Student: A phenylalanine near the target's C-terminus sits in a cluster of binder side chains. The target is a phasin domain-containing protein from Amylibacter, and the design is an 84-residue minibinder.

Target: MANKVDSAEAVSKVTNSAIEKSQEIFAKSTAASEKFVEGLIEVNASAFKGAEVVAKKAYDNYVSNVTTSFDDAKALAKSADVAEFVKTASSTVTKSAETYSTQGKELAELSQKIFKDNLEMTKKFYASAFKAA

Starting design: SDDDDEEAAKKELKRLIREAKRLAKEILRKLAKKPNSFFNAFTKMNLNMFLEAVEEVDDSSPEILAIMRAEIAFLKKLLRAVSQ

In silico complex, binder last:
């Protein structure tokens, strides 16, 4: 009777220790995967934010260009003679070409910066997720 | 034994890495056929960064195995999305 009780206690103690260890491993693994998924969401959300920033800049350029076009049309309509009209039209075309060129360069540079910043964030995320130190 | 458990974990890690690489490369192949957009370019960049980082993985801890399974689940969802 006493020997059977002692053996049952030993088996129970070993079994309970194994259960507790398994529960600890499961909890740590769940926390690690949850933290990783949160980081994945953040990295991918940054791509949407970047696309929004570029789109807003392009829209602001469009609105500005439309506004300038109306102002240019008003200036042309107020020309005193054909010579003044031709001068104004020439100046308008030259200025618009410079504006569109500058806008295109600025948009390209903004897109490249956002892409580079997101690349560095993604590299750091995976390096942190897969590295012990 | 503890040695057998460690060896099983290393084998499982290799299996998970192979599956993740397969999924990532399949997604990259499908994206190569789509029009370039800012989002598609960013997705390709993220997948290439993952493929580069996964080459440095040699830790088969339960935490890393769980992270790899989470990445595979994400890649499966992404593959379905780009396949539509």
């Amino acid at each position: 009777m006493a020997n059977k009780v002692d053996s049952a206690e030993a088996v129970s103690k070993v079994t309970n220790s194994a259960i507790e260890k398994s529960q600890e491993i499961f909890a740590k693994s769940t926390a690690a995967s949850e933290k990783f998924v949160e980081g994945l969401i953040e990295v991918n959300a940054s791509a949407f934010k970047g696309a929004e920033v570029v789109a807003k800049k392009a829209y602001d350029n469009y609105v500005s260009n439309v506004t300038t076009s109306f102002d240019d049309a008003k200036a042309l309509a107020k020309s005193a003679d054909v010579a003044e009209f031709v001068k104004t039209a020439s100046s308008t075309v030259t200025k618009s070409a410079e504006t569109y060129s500058t806008q295109g360069k600025e948009l390209a540079e903004l897109s490249q910066k956002i892409f580079k910043d997101n690349l560095e964030m993604t590299k750091k995320f995976y390096a942190s997720a897969f590295k012990a130190a | 034994s503890d040695d057998d458990d460690e060896e099983a974990a290393k084998k499982e890690l290799k299996r998970l890495i192979r599956e993740a690489k397969r999924l990532a490369k399949e997604i990259l192949r499908k994206l190569a056929k789509k029009p370039n957009s800012f989002f598609n370019a960013f997705t390709k960049m993220n997948l290439n960064m993952f493929l580069e980082a996964v080459e440095e993985v040699d830790d088969s801890s339960p935490e890393i195995l769980a992270i790899m399974r989470a990445e595979i689940a994400f890649l499966k969802k992404l593959l379905r999305a780009v396949s539509q």

How do they fit together?

Tutor: That residue is the target's F130. The binder's second helix runs along a helical, largely nonpolar target surface, from F48 past F115 and T122 to Y126 and F130. Its third helix also meets F130, along with target residues from I25 to L40. None of these binders has been made or tested; all structures and binding effects are predictions.

Student: In the binder's second helix, N46 touches the target's T122 and hydrogen-bonds to it. What is your best estimate: does N46Q strengthen, weaken or preserve binding?

Tutor: It strengthens it, by this estimate, and becomes the incumbent, the design to beat. Q46 still touches T122 without that hydrogen bond, and binder E71 now rests against target Y126. The longer amide may simply fit the space better.

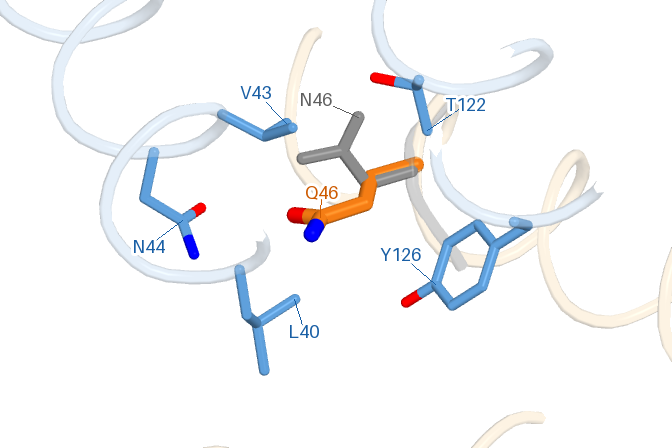
N46Q near target N44, T122 and Y126, with the old side chain gray, the new one orange and target residues blue. Here and below, any dashes link polar atoms that lie close in one sampled model; the discussion ignores those that don't recur across predictions.

Student: One turn along, binder M49 contacts target L119, T122 and K123. Would you tag M49V better, worse or a tie?

Tutor: Better, as predicted, so it carries forward. V49 keeps T122 and K123 but leaves L119, while target I114 trades binder F38 for F42. A compact side chain may let the helix settle more comfortably.

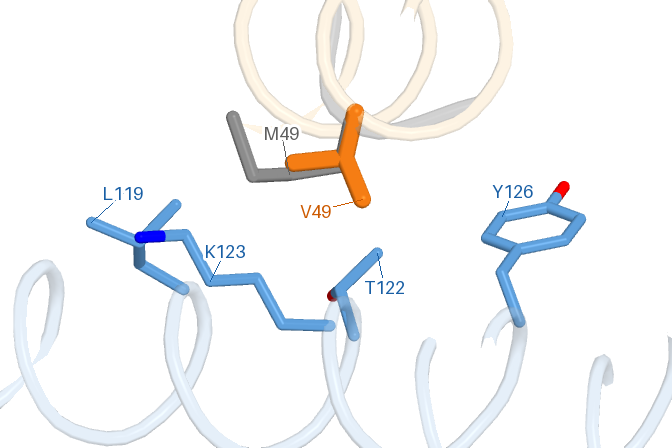
M49V beside target L119, T122, K123 and Y126.

Student: Binder F50 lies against target Y126 and F130, and M68, in the third helix, also meets F130. Does F50P+M68V improve recognition?

Tutor: No, predicted recognition worsens greatly, and the incumbent stays. No reliable bound arrangement emerges. Proline removes an aromatic ring and probably disrupts the second helix, though its effect can't be separated from the valine's.

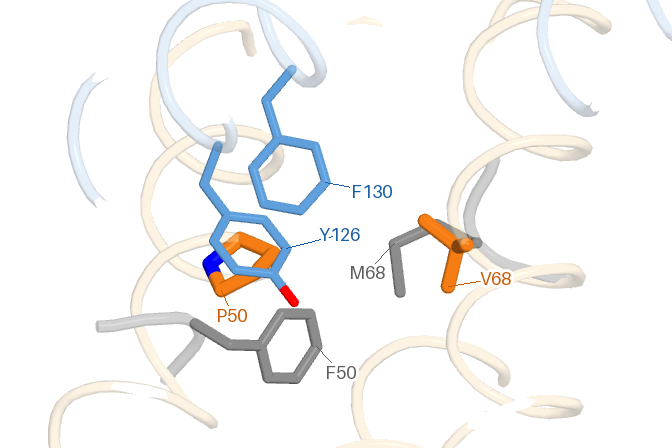
F50P+M68V laid onto the earlier design's pose, with target Y126 and F130.

Student: Binder V49 touches target T122 and K123, while I67, in the third helix, touches target A32, F36 and F130. What do you estimate V49N+I67W does to binding?

Tutor: Weakens it severely, by this estimate, leaving the binder's placement uncertain. Asparagine may be costly to bury, tryptophan may be too bulky, or both.

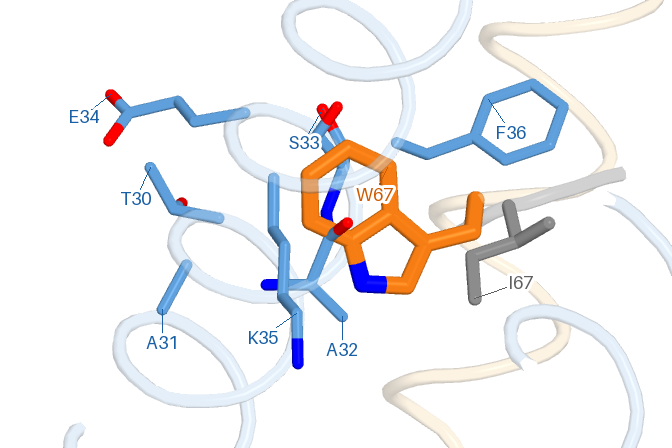
I67W laid onto the earlier design's pose, near target A32, S33 and F36.

Student: Suppose only that isoleucine changes, between target A32, F36 and F130. Is I67N better, worse or a tie?

Tutor: A predicted tie, so I67 stays. N67 keeps F36 and F130 and hydrogen-bonds to the backbone of target A129. That bond may offset the losses: A32 is released, binder A53 leaves target Y126 and F130, and binder V54 leaves F130.

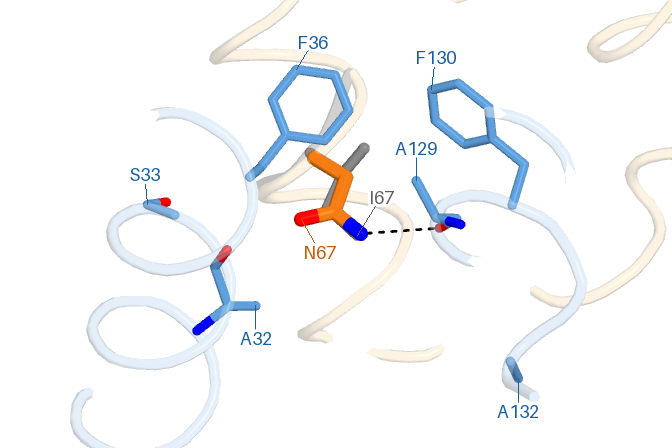
I67N among target A32, F36, A129 and F130.

Student: F50N+D59M replaces the binder's ring against target Y126 and F130, plus a loop aspartate with no lasting target contact. Does recognition improve?

Tutor: No, it is predicted to fall sharply, with no trustworthy pose to inspect. Both designs that replace F50 fare very badly, which suggests the ring matters, but each carries a second mutation.

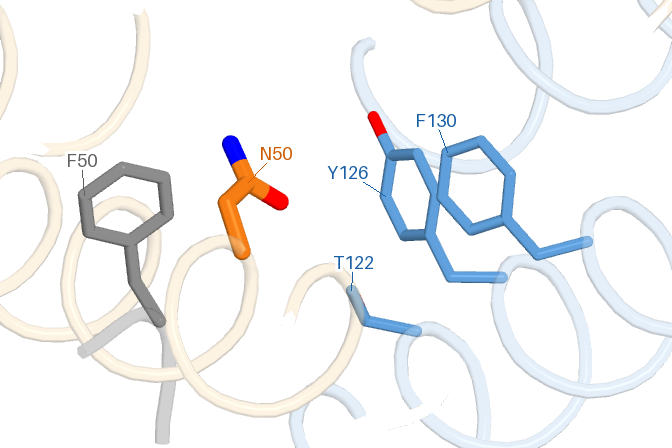
F50N with target T122, Y126 and F130.

Student: In the binder's third helix, E63 touches target K28 and A32. E71 touches target F36 and Y126, hydrogen-bonding to the latter. Would E63M+E71F strengthen, weaken or preserve binding?

Tutor: Preserve it, by this estimate, so the incumbent holds. M63 has the same partners. F71 loses the hydrogen bond and adds target L40, while binder A70 leaves F36. Extra nonpolar contact may roughly repay those losses.

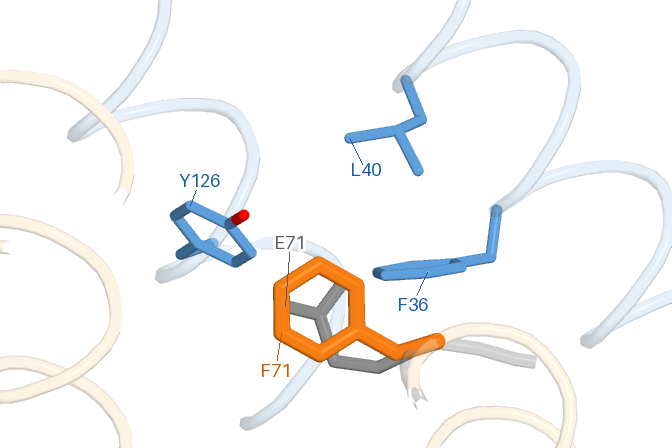
E71F facing target F36, L40 and Y126.

Student: Binder I64, early in that helix, leans on target F130. How would you tag I64A?

Tutor: A computed tie, and it isn't kept. A64 has no consistent target partner, and binder A53 slips off target Y126. Position 64 seems a dispensable part of the cluster around F130.

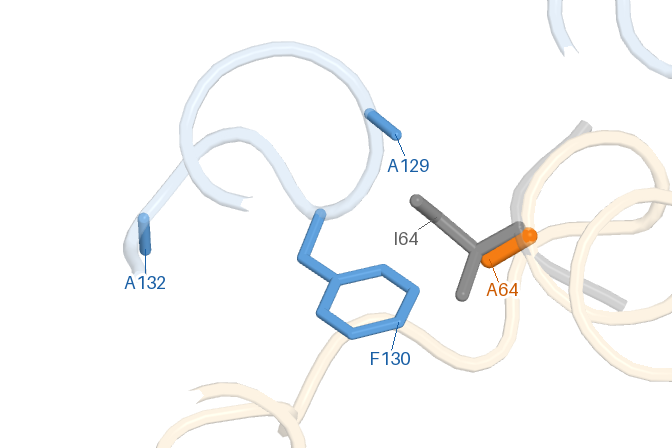
I64A near target A129, F130 and A132.

Student: In the second helix, binder M45 lies against target N118 and L119. Does M45F confer better recognition?

Tutor: No, modelled recognition worsens, and methionine stays. F45 meets target F115 instead of N118 and L119. A rigid ring probably can't follow this surface as a flexible chain does.

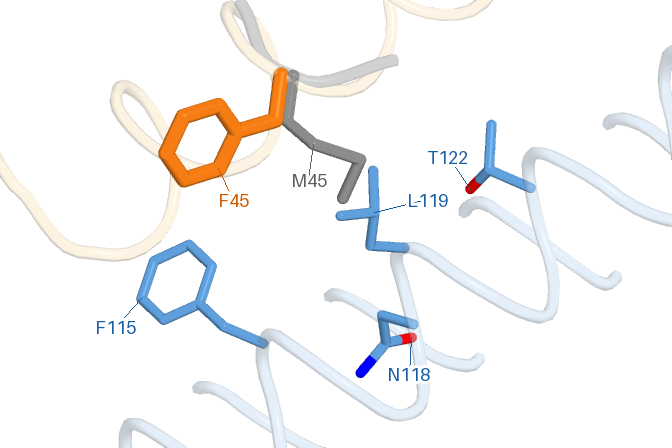
M45F beside target F115, N118 and L119.

Student: Binder M68 touches target F130. What is your estimate for M68L?

Tutor: Binding is expected to hold level, leaving the incumbent in place. L68 still reaches F130, although binder A53 loses target Y126. A similarly sized hydrophobic residue apparently does the same job.

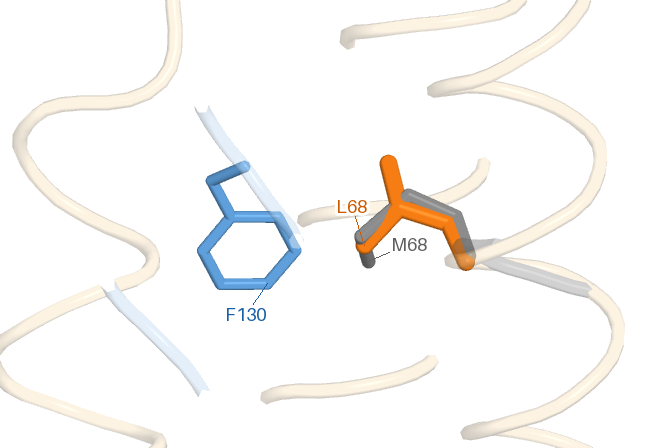
M68L next to target F130.

Student: D2, in the binder's first helix, has no regular target contact, and V49 sits against target T122 and K123. Better, worse or tie for D2W+V49M?

Tutor: Worse, in the prediction, so neither is kept. W2 finds no stable partner, and M49 regains target L119. Binder F38 leaves target V54 and S111 and takes over I114 from binder F42, while binder I64 gains target A132. Given the earlier comparison at 49, methionine is the likelier cause, perhaps by shifting the helix.

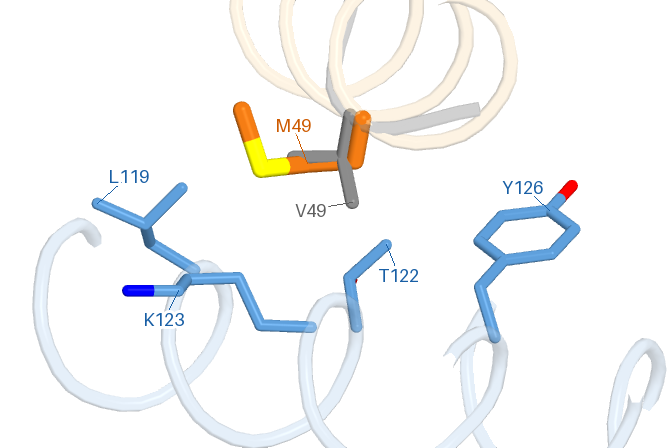
V49M with target L119, T122, K123 and Y126.

Student: Early in the second helix, binder F39 touches target F48, and F42 touches target A47, I114, F115 and N118. Does F39Y+F42M improve recognition?

Tutor: Yes, predicted recognition improves, and this becomes the incumbent. Y39 spreads over target A47, F48 and A51, M42 keeps the old ring's partners, and binder F38 regains I114. Methionine's flexibility may help its neighbors settle, but neither mutation can be credited separately.

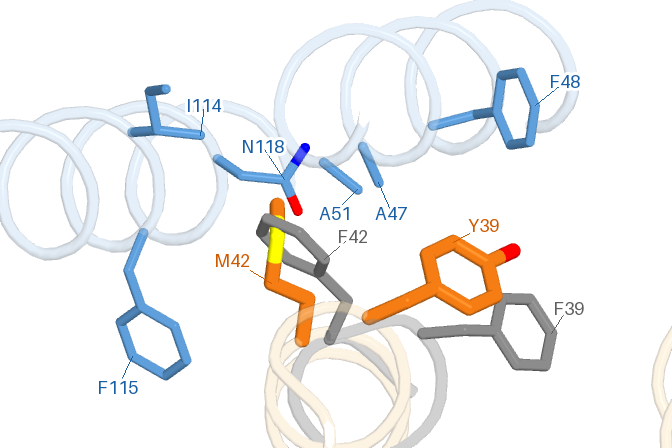
F39Y+F42M amid target A47, F48, A51, I114, F115 and N118.

Student: Nearby, binder A41 only grazes target F115, while M45 now contacts F115, N118 and L119. Does A41F+M45Y strengthen, weaken or preserve binding?

Tutor: Weakens it, by this estimate, and the pair is dropped. Both rings reach F115, and Y45 keeps L119 but loses N118. That echoes M45F, suggesting a ring fits poorly at 45, though F41 may contribute.

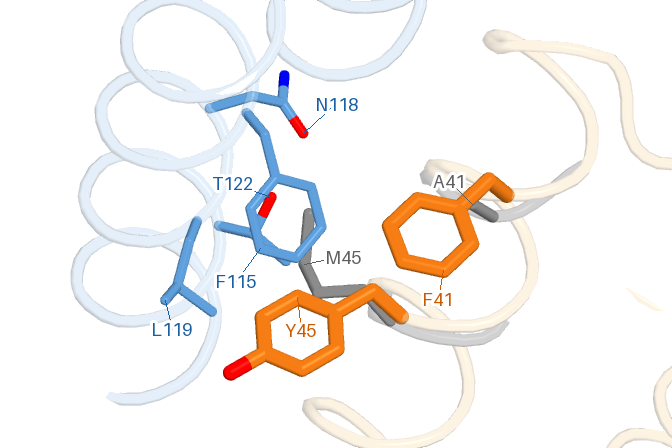
A41F+M45Y near target F115, N118 and L119.

Student: Binder A53, in the second helix, touches target Y126 and F130. E71 meets target F36 and Y126, with its hydrogen bond. Which tag suits A53M+E71Q?

Tutor: Tie, as modelled, so the incumbent stands. M53 adds target K123, and Q71 retains the glutamate's contacts, hydrogen bond included. A charge at 71 therefore looks unnecessary.

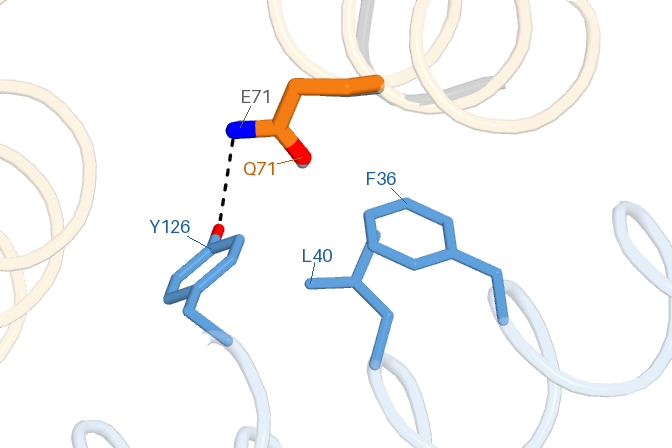
E71Q with target F36, L40 and Y126.

Student: Farther along the third helix, binder F74 rests on target L40. Is recognition improved by F74Y?

Tutor: No, computed recognition is about the same, and F74 stays. Y74 keeps L40 and hydrogen-bonds to target N44, while binder A53 loses target Y126. The new bond may only replace ones those groups would make with water.

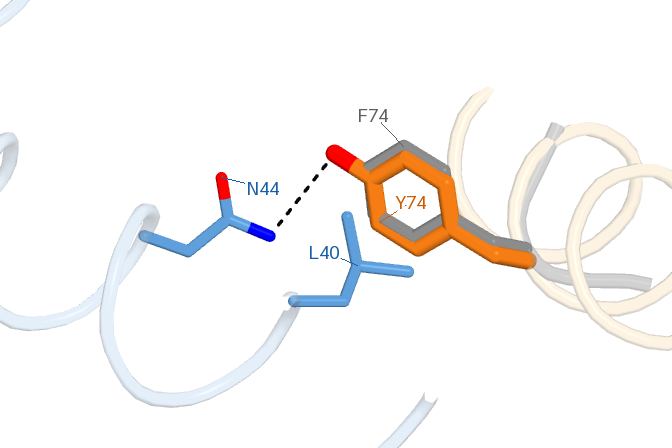
F74Y beside target L40 and N44.

Student: Binder A81, near that helix's end, has no persistent target contact. Your estimate for A81K?

Tutor: Predicted binding is preserved, and the incumbent is unchanged. Lysine finds no steady partner either, presumably remaining in solvent.

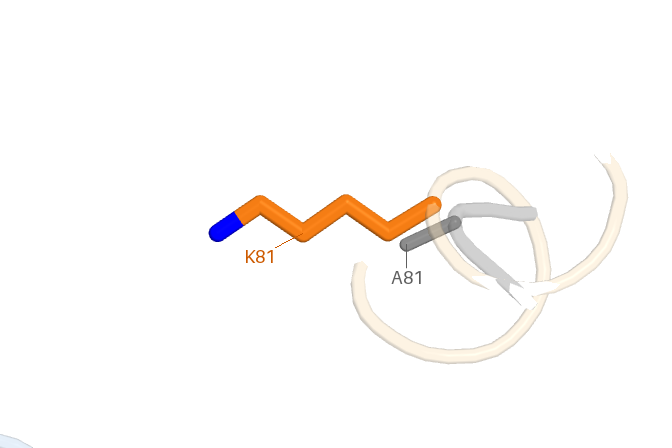
A81K, with no target residue close enough to be drawn.

Student: Binder Y39 covers target A47, F48 and A51. Is Y39M better, worse or a tie?

Tutor: A predicted tie, so tyrosine stays. M39 covers the same residues, though binder F38 loses target F115. Covering this nonpolar patch seems to require neither a ring nor a hydroxyl.

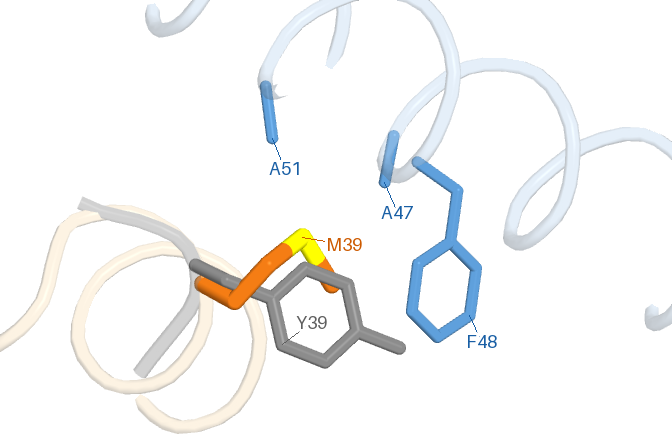
Y39M against target A47, F48 and A51.

Student: Which design comes out best overall?

Tutor: The one carrying F39Y+F42M+N46Q+M49V. It is predicted to bind far better than the start, with a confidently modelled interface in which Q46 hydrogen-bonds to target N118.

Its sequence: SDDDDEEAAKKELKRLIREAKRLAKEILRKLAKKPNSFYNAMTKMQLNVFLEAVEEVDDSSPEILAIMRAEIAFLKKLLRAVSQ

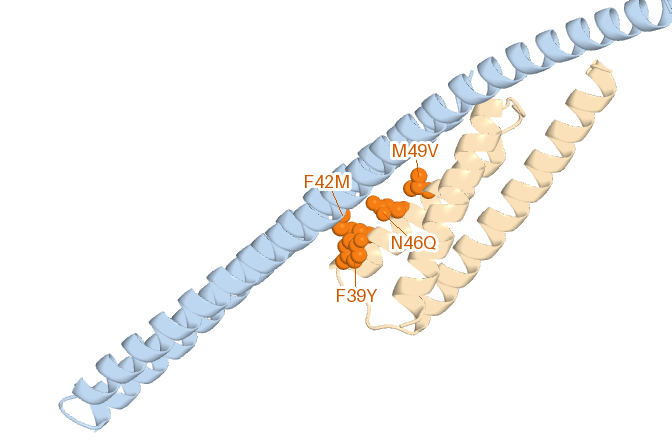
The whole final complex, target pale blue and binder pale orange, with side chains that differ from the start as orange spheres.

Student: So what does this target want from a binder?

Tutor: The predictions favor a mostly hydrophobic second helix with carefully sized side chains. That means tyrosine or methionine at 39 over target F48, alongside methionine at 42, and a flexible methionine at 45 against target N118 and L119. They prefer glutamine at 46 and compact valine at 49 around target T122. Binder F50, against target Y126 and F130, is the likeliest anchor, though that evidence comes from paired mutations.

The third helix looks more tolerant: several changes at 63, 64, 67, 68, 71 and 74 leave predicted binding level, even when they add a hydrogen bond. The predictions argue against rings at 45, methionine at 49, asparagine at 49 combined with tryptophan at 67, and giving up the aromatic side chain at 50.